# An antibody Fv against a bacterial DUF2958 domain-containing protein

The target is a DUF2958 domain-containing protein from bacteria: MSRLLTEELSRSLPKLRAQERSEDPIVHAIFFFPLSDWKWFVTEGERNGNDVTFFGYVEGFEAELGHFTLSELGGVDIDGFKIERVEDFEPAPLQHCLELHSGRSRTSG

The starting Fv, with each chain numbered sequentially: VH: EVQLVESGGGLVQPGGSLRLSCAASGFTFSDYNFHWVRQAPGKGLEWVAATFPEYDINTYADSVKGRFTISADTSKNTAYLQMNSLRAEDTAVYYCARSDLGQIFLFDYWGQGTLVTVSS VL: DIQMTQSPSSLSASVGDRVTITCRASQSIFNYLAWYQQKPGKAPKLLIYSADRLESGVPSRFSGSRSGTDFTLTISSLQPEDFATYYCQQFYNTATFGQGTKVEIK

This is the structural model for those sequences.
Amino acid sequence: MSRLLTEELSRSLPKLRAQERSEDPIVHAIFFFPLSDWKWFVTEGERNGNDVTFFGYVEGFEAELGHFTLSELGGVDIDGFKIERVEDFEPAPLQHCLELHSGRSRTSG
Amino acid sequence: EVQLVESGGGLVQPGGSLRLSCAASGFTFSDYNFHWVRQAPGKGLEWVAATFPEYDINTYADSVKGRFTISADTSKNTAYLQMNSLRAEDTAVYYCARSDLGQIFLFDYWGQGTLVTVSS
Amino acid sequence: DIQMTQSPSSLSASVGDRVTITCRASQSIFNYLAWYQQKPGKAPKLLIYSADRLESGVPSRFSGSRSGTDFTLTISSLQPEDFATYYCQQFYNTATFGQGTKVEIK
């Protein structure tokens, strides 16, 4: 169990390819890095040796589906800033999550 | 054409202060983060500080924490480095570099640099 | 802190030679490694990012590779304009540079 992969998420997260036929897969977690515009909309995950391989939609420099690992994300620590998980997230279709969570922030000026 | 133009370098005594500027043009300033990277004469490269203007966050190398302050003024497309309590080991060419919002420590463009000499 | 150990510190080679420069990270940095070229009196220029991807406008004679925490920059056929110092840099957690490799043509 880790800060990003909670016990609850580990139990509920579909295995890799479980949603490959869906045009709008269910997102089970959103990860983000506070110092960047990167977000990870996690749809699937599976243990791979001593690590976990996730699949989902990666939004940031380029927006696309892809694989990423728990160790890769969990190892980021820049002056105490780490990749975080959106708390109290309710699973929802990817397109809905993009409408609500996509992009950096509201315009303040 | 992308440009980063550093200015404000010069000769200063130990304990003194200096403010560097990095004027940016040819791209949308708010799409990038800005860094200072220095190179002592005949030596390698050392990252010094970063400003993340979108998030109003700044980070520093341990060697300069408490002495240097990085900032950005988006209205002027300019990043700054305020250097206080300067030491001889701060003598270097100071480069301004940018990174995009995704790969925040990958430096895809660098200015020409400005020389800071700290000497009695 | 992530330390980058670069070797050799300098080398001499003739035009047309294959040149190899290595860089080792003190811990896993995955593929978050860049290579820069710096000519005398000039700023560094990004050559390769993500270990093996060429930056736009960089000649195809440059290539990068990774094996675990060991990274390699290769120049397949050295040209006169490749006389420079080369730096590796990790960009996984902040930025840390190798100490540089000076390539002299002769």

All structures and effects on binding described here are computed rather than measured, and may be mistaken.

## The target's Glu72 helix and nearby hydrophobic residues

In round 1, light-chain Tyr32Trp is expected to reduce affinity sharply. This CDR-L1 tyrosine lies against the target's Glu72 and hydrogen-bonds to it. With tryptophan, the complex cannot be modelled reliably, so we can only infer that the larger ring fails to present its donor where the tyrosine hydroxyl sits.

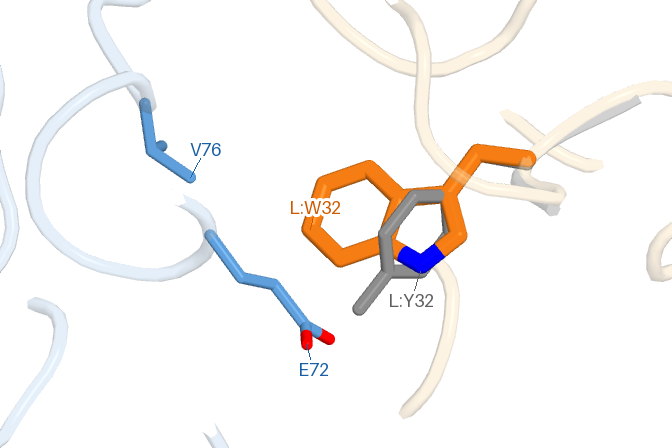
Light-chain Tyr32Trp, overlaid on the earlier pose near target Glu72 and Val76, with the old side chain gray, the new one orange and target residues blue. Here and below, any dashes link polar atoms that lie close in one sampled model; only those that persist from model to model count as bonds in the text.

Round 2 makes light-chain Tyr92Ile, and predicted affinity is much lower. Tyr92, in CDR-L3, rests on the target's Gly75 and Val76 and hydrogen-bonds to the backbone of Glu72 and Val76. Isoleucine has neither the flat ring nor a polar tip, which may be why no dependable binding mode emerges.

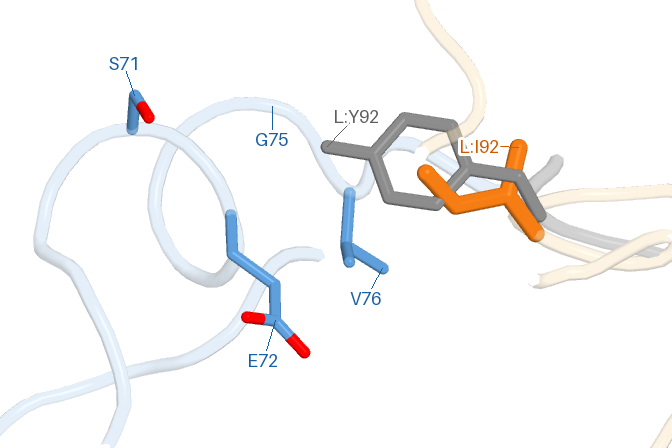
Light-chain Tyr92Ile, overlaid on the earlier pose beside target Ser71, Glu72, Gly75 and Val76.

Light-chain Phe30Val, in round 3, is also expected to reduce affinity greatly. The CDR-L1 phenylalanine covers Ser71 and Glu72 on the target's helix. Valine is probably too short to do the same, though the variant's placement is too uncertain to tell.

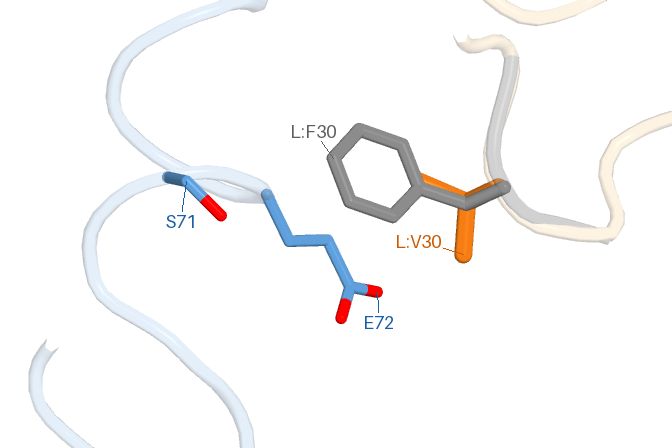
Light-chain Phe30Val, overlaid on the earlier pose next to target Ser71 and Glu72.

With heavy-chain Ile104Leu in round 4, predicted affinity is far lower. Ile104 reaches from CDR-H3 into a hydrophobic cluster of target Phe33, Leu35 and Ile78. Leucine merely moves a branch along the side chain, yet the Fv no longer docks convincingly, suggesting that shape matters here as well as hydrophobicity.

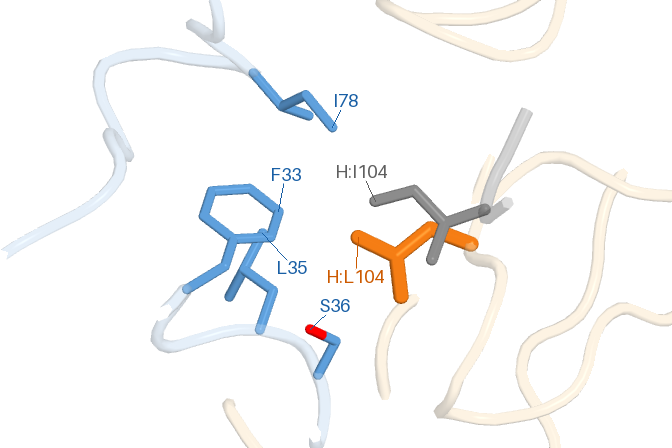
Heavy-chain Ile104Leu among target Phe33, Leu35, Ser36 and Ile78.

Round 5 tries light-chain Tyr32His, which is expected to reduce affinity. Histidine keeps the hydrogen bond to the target's Glu72 but loses the tyrosine's close packing against it. Taken with the tryptophan result, this suggests that the site needs both a donor and a ring of suitable size.

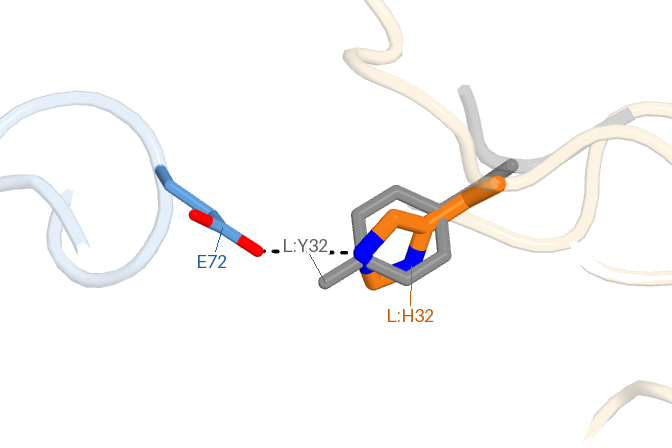
Light-chain Tyr32His beside target Glu72.

Round 6 combines light-chain Tyr32His and Tyr92Leu, and predicted affinity is much lower. Both tyrosines that grip the target around Glu72 are gone, and the model offers no trustworthy arrangement. Since histidine alone costs less, leucine probably adds to the damage by giving up the backbone hydrogen bonds of Tyr92.

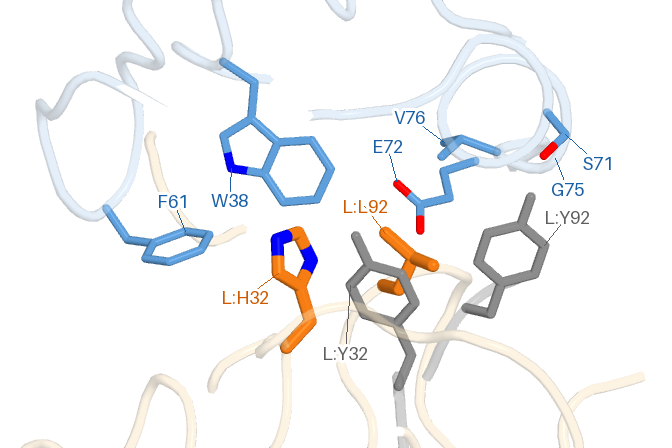
Light-chain Tyr32His and Tyr92Leu, with target Trp38, Phe61, Ser71, Glu72, Gly75 and Val76.

## The target's loops around Asp37 and Asp77

Heavy-chain Tyr55Asp, the substitution in round 7, is expected to reduce affinity substantially. Tyr55, in CDR-H2, leans on target Leu35 and Ser36 and hydrogen-bonds to the backbone of Ser36 and Asp37. The variant's orientation is unresolved, but aspartate would shorten the reach and bring a negative charge toward Asp37, both plausible penalties.

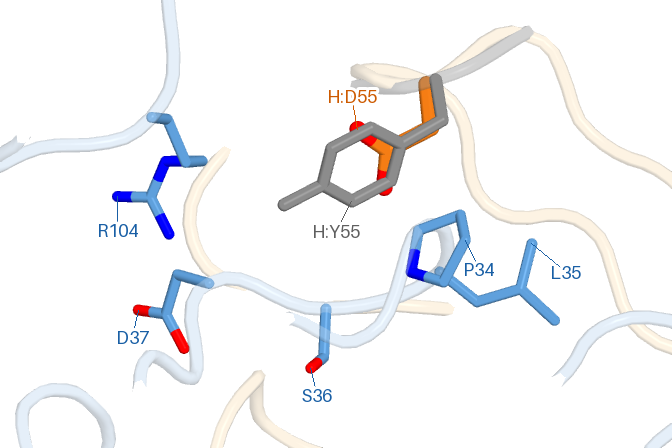
Heavy-chain Tyr55Asp, overlaid on the earlier pose near target Pro34, Leu35, Ser36, Asp37 and Arg104.

In round 8, heavy-chain Gly102Phe gives a far lower predicted affinity. This CDR-H3 glycine only grazes the target's Asp37 and Trp38, and the variant yields no credible complex. The original contacts do not explain the loss.

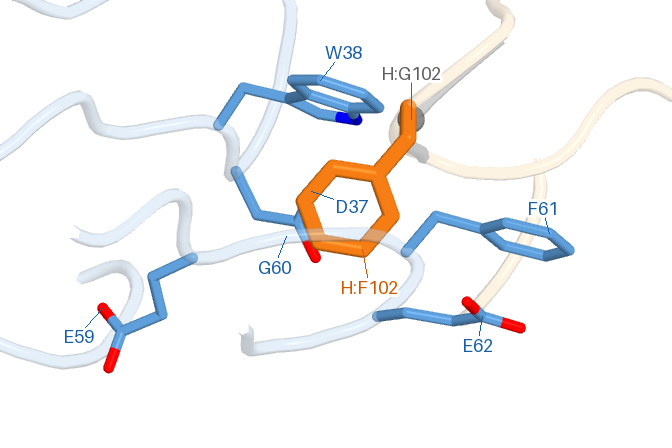
Heavy-chain Gly102Phe, overlaid on the earlier pose by target Asp37, Trp38 and Glu59 through Glu62.

Round 9 introduces light-chain Thr94Tyr, which is expected to reduce affinity severely. The CDR-L3 threonine just brushes the target's Ile78, so there is little contact to lose. A bulky ring may crowd this spot, although the docking is too doubtful to show it.

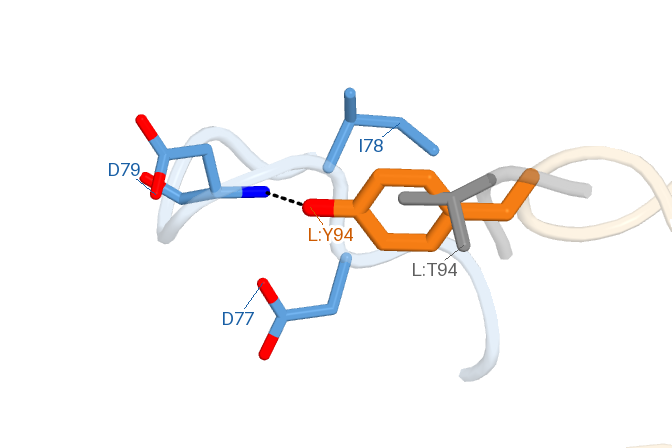
Light-chain Thr94Tyr near target Asp77, Ile78 and Asp79.

Heavy-chain Tyr55Arg, in round 10, is expected to enhance affinity, and it becomes the running best. Where tyrosine bonded to the backbone of target Ser36 and Asp37, arginine runs along Pro34, Leu35 and Ser36, hydrogen-bonds to their backbone and forms a salt bridge with Asp37. Heavy-chain Ile104 also gains contact with Ser36. A long, positively charged donor seems well suited to a loop offering carbonyls and a carboxylate, which also fits the aspartate result.

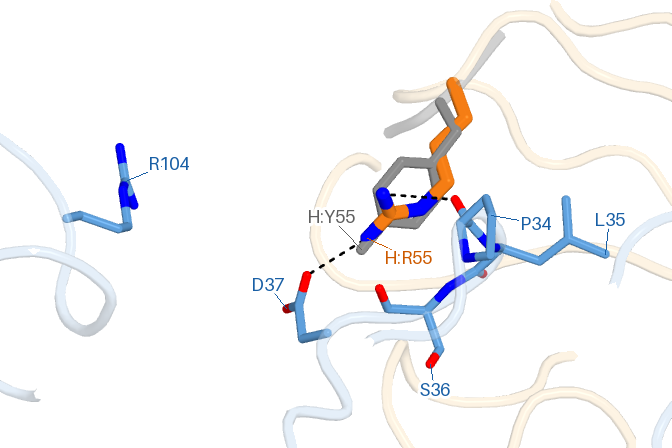
Heavy-chain Tyr55Arg with target Pro34, Leu35, Ser36, Asp37 and Arg104.

Round 11 adds light-chain Tyr92Asp to that design, and predicted affinity is much lower. The tyrosine lies over target Glu72, Gly75 and Val76 while bonding to the backbone; with aspartate, the pose becomes unreliable. A short carboxylate is a poor partner for carbonyls and may be repelled by Glu72. Like isoleucine and leucine, it lacks the combination of ring and hydroxyl.

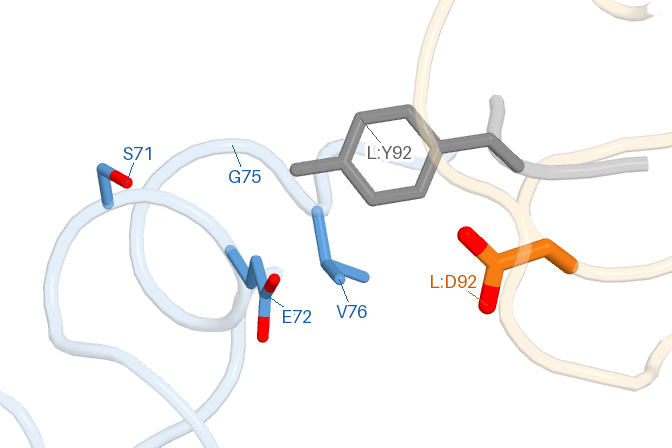
Light-chain Tyr92Asp beside target Ser71, Glu72, Gly75 and Val76.

## CDR-H3 and the target's Trp38 and Phe61

In round 12, heavy-chain Gly102Tyr is expected to enhance affinity greatly, and it joins Arg55 in the running best. Glycine offers only a hydrogen bond from its backbone to the target's Trp38. Tyrosine keeps that bond and spreads across Asp37, Trp38, Gly60 and Phe61, while heavy-chain Arg55 gives up its packing with Pro34 and its bond to Leu35.

The newly covered surface probably accounts for the gain. The contrast with phenylalanine in round 8 remains unexplained, because both the hydroxyl and the residue at heavy-chain position 55 differ between those variants.

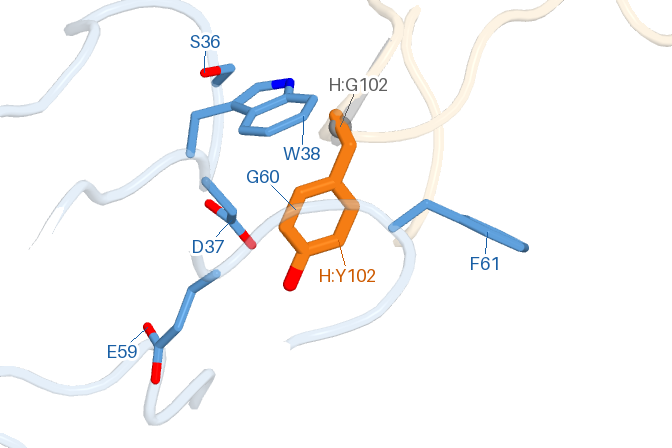
Heavy-chain Gly102Tyr amid target Ser36, Asp37, Trp38, Glu59, Gly60 and Phe61.

Round 13 pairs heavy-chain Ile57Phe with heavy-chain Tyr102Arg; predicted affinity is about unchanged, and neither is kept. In CDR-H2, Phe57 retains the isoleucine's contacts with target Leu35 and Phe81 and adds Asp79. Arg102 lies along Asp37, Glu59 and Gly60 but lets go of Trp38 and Phe61.

Elsewhere, heavy-chain Arg55 gains hydrogen bonds with target Leu35, Ser105 and Thr107. Heavy-chain Thr59 and Lys65 lose their hold on Asp79, and light-chain Tyr92 loses its bond to Val76. Gains and losses may cancel, but the separate effects of the substitutions are unknown.

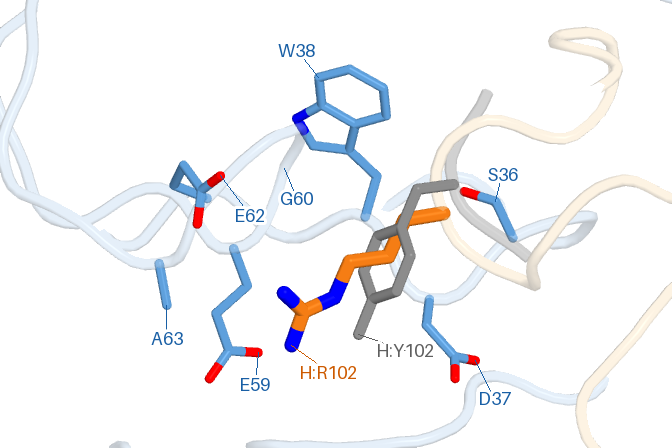
Heavy-chain Tyr102Arg with target Ser36, Asp37, Trp38, Glu59, Gly60, Glu62 and Ala63.

Predicted affinity is higher in round 14, with heavy-chain Gln103Phe and light-chain Thr94Gly, and both are carried forward. Glutamine hardly reaches the target's Trp38 and Phe61, whereas phenylalanine settles against both, and heavy-chain Asp100 picks up contact with Phe61. Gly94 largely surrenders the contact that threonine by now makes with target Ile78. Aromatic packing is an attractive explanation, but glycine could also ease the fit of CDR-L3, so neither can take the credit alone.

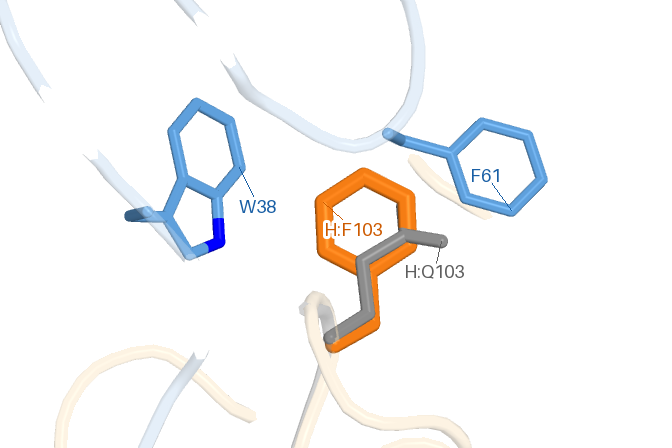
Heavy-chain Gln103Phe beside target Trp38 and Phe61.

## CDR-H2 and the target's Pro34 to Asp37 loop

Round 15 makes heavy-chain Arg55Gly, which is expected to reduce affinity. Arginine's bonds to the backbone of target Pro34 and Ser36, its packing along Leu35 and Ser36, and its salt bridge to Asp37 all vanish, and glycine makes no lasting contact. Heavy-chain Asp100 also leaves Phe61. A new salt bridge from heavy-chain Asp31 to the target's Arg104 apparently does not compensate.

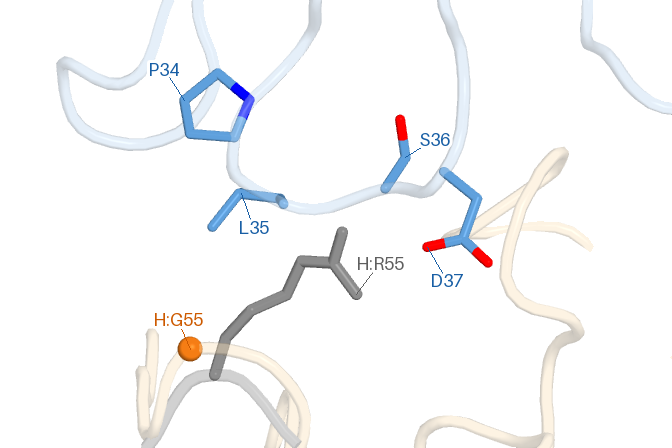
Heavy-chain Arg55Gly near target Pro34, Leu35, Ser36 and Asp37.

Heavy-chain Arg55Ser and Tyr102Phe together, in round 16, give a lower predicted affinity. Serine only skims target Pro34 and Leu35, replacing none of arginine's polar contacts. Phe102 preserves the tyrosine's packing and its backbone bond to Trp38, but lacks the hydrogen bond that Tyr102 makes to the target's Arg104 in the running best. Heavy-chain Asp31 and Leu101 now engage Arg104, while Asp100 again leaves Phe61.

Losing Arg55 could be enough to explain the decline, so the hydroxyl's value stays uncertain. Phenylalanine does fit at position 102 here, which argues against bulk alone as the cause in round 8.

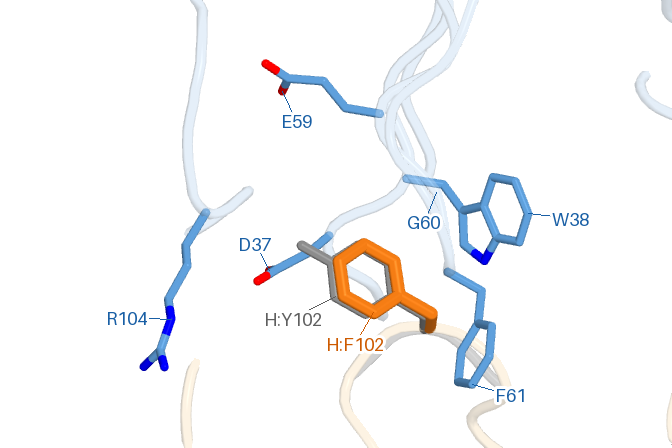
Heavy-chain Tyr102Phe with target Asp37, Trp38, Glu59, Gly60, Phe61 and Arg104.

Round 17 combines heavy-chain Arg55Met with light-chain Tyr49Gln, and the pair is expected to reduce affinity. Methionine, long but uncharged, abandons the Asp37 loop for the target's Arg106. At light-chain framework position 49, glutamine loses the tyrosine's contact with target Phe61. Heavy-chain Asp100 loses Phe61 too, and Asp31 again pairs with Arg104. Either substitution could contribute, and neither is kept.

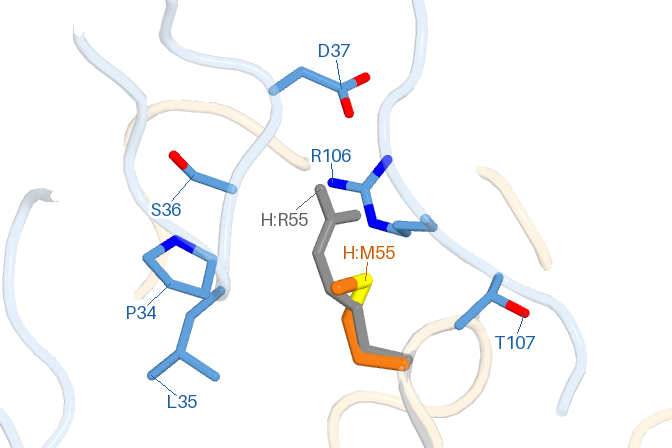
Heavy-chain Arg55Met with target Pro34, Leu35, Ser36, Asp37, Arg106 and Thr107.

## The whole interface

The best design overall comes from round 14 and carries heavy-chain Tyr55Arg, Gly102Tyr and Gln103Phe with light-chain Thr94Gly. Its predicted affinity is much higher than that of the starting Fv, and its interface is modelled with confidence.

Its sequence is: VH: EVQLVESGGGLVQPGGSLRLSCAASGFTFSDYNFHWVRQAPGKGLEWVAATFPERDINTYADSVKGRFTISADTSKNTAYLQMNSLRAEDTAVYYCARSDLYFIFLFDYWGQGTLVTVSS VL: DIQMTQSPSSLSASVGDRVTITCRASQSIFNYLAWYQQKPGKAPKLLIYSADRLESGVPSRFSGSRSGTDFTLTISSLQPEDFATYYCQQFYNGATFGQGTKVEIK

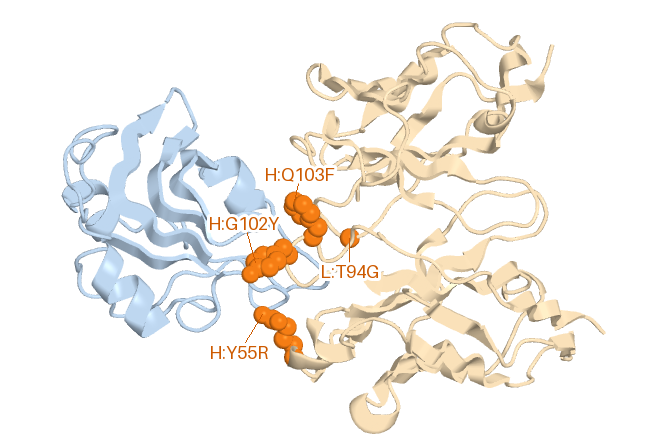
The whole final complex, with the target pale blue, the binder pale orange and side chains that differ from the start as orange spheres.

Along the target's Pro34 to Asp37 loop, the predictions favor a long, positive hydrogen-bond donor: arginine at heavy-chain position 55. Over Trp38 and Phe61 they favor tyrosine at heavy-chain 102, with phenylalanine at 103 supported only in company with light-chain Gly94. Arginine at 102 appears tolerable alongside heavy-chain Phe57. The cluster of target Phe33, Leu35 and Ile78 seems to need a closely matched hydrophobic shape, with isoleucine preferred to leucine at heavy-chain 104.

Around the target's Glu72, Gly75 and Val76, the predictions favor keeping light-chain Phe30, Tyr32 and Tyr92: rings for coverage, with hydroxyls on the tyrosines for hydrogen bonding. Salt bridges from heavy-chain Lys65 to target Asp79 and from light-chain Arg53 to target Glu62 also appear in the final model, though neither position is varied. The changes to avoid, on these predictions, are aspartate at heavy-chain 55 or light-chain 92, trading Arg55 for a small or nonpolar residue, shrinking the light-chain aromatics, and adding bulk at light-chain 32 or 94.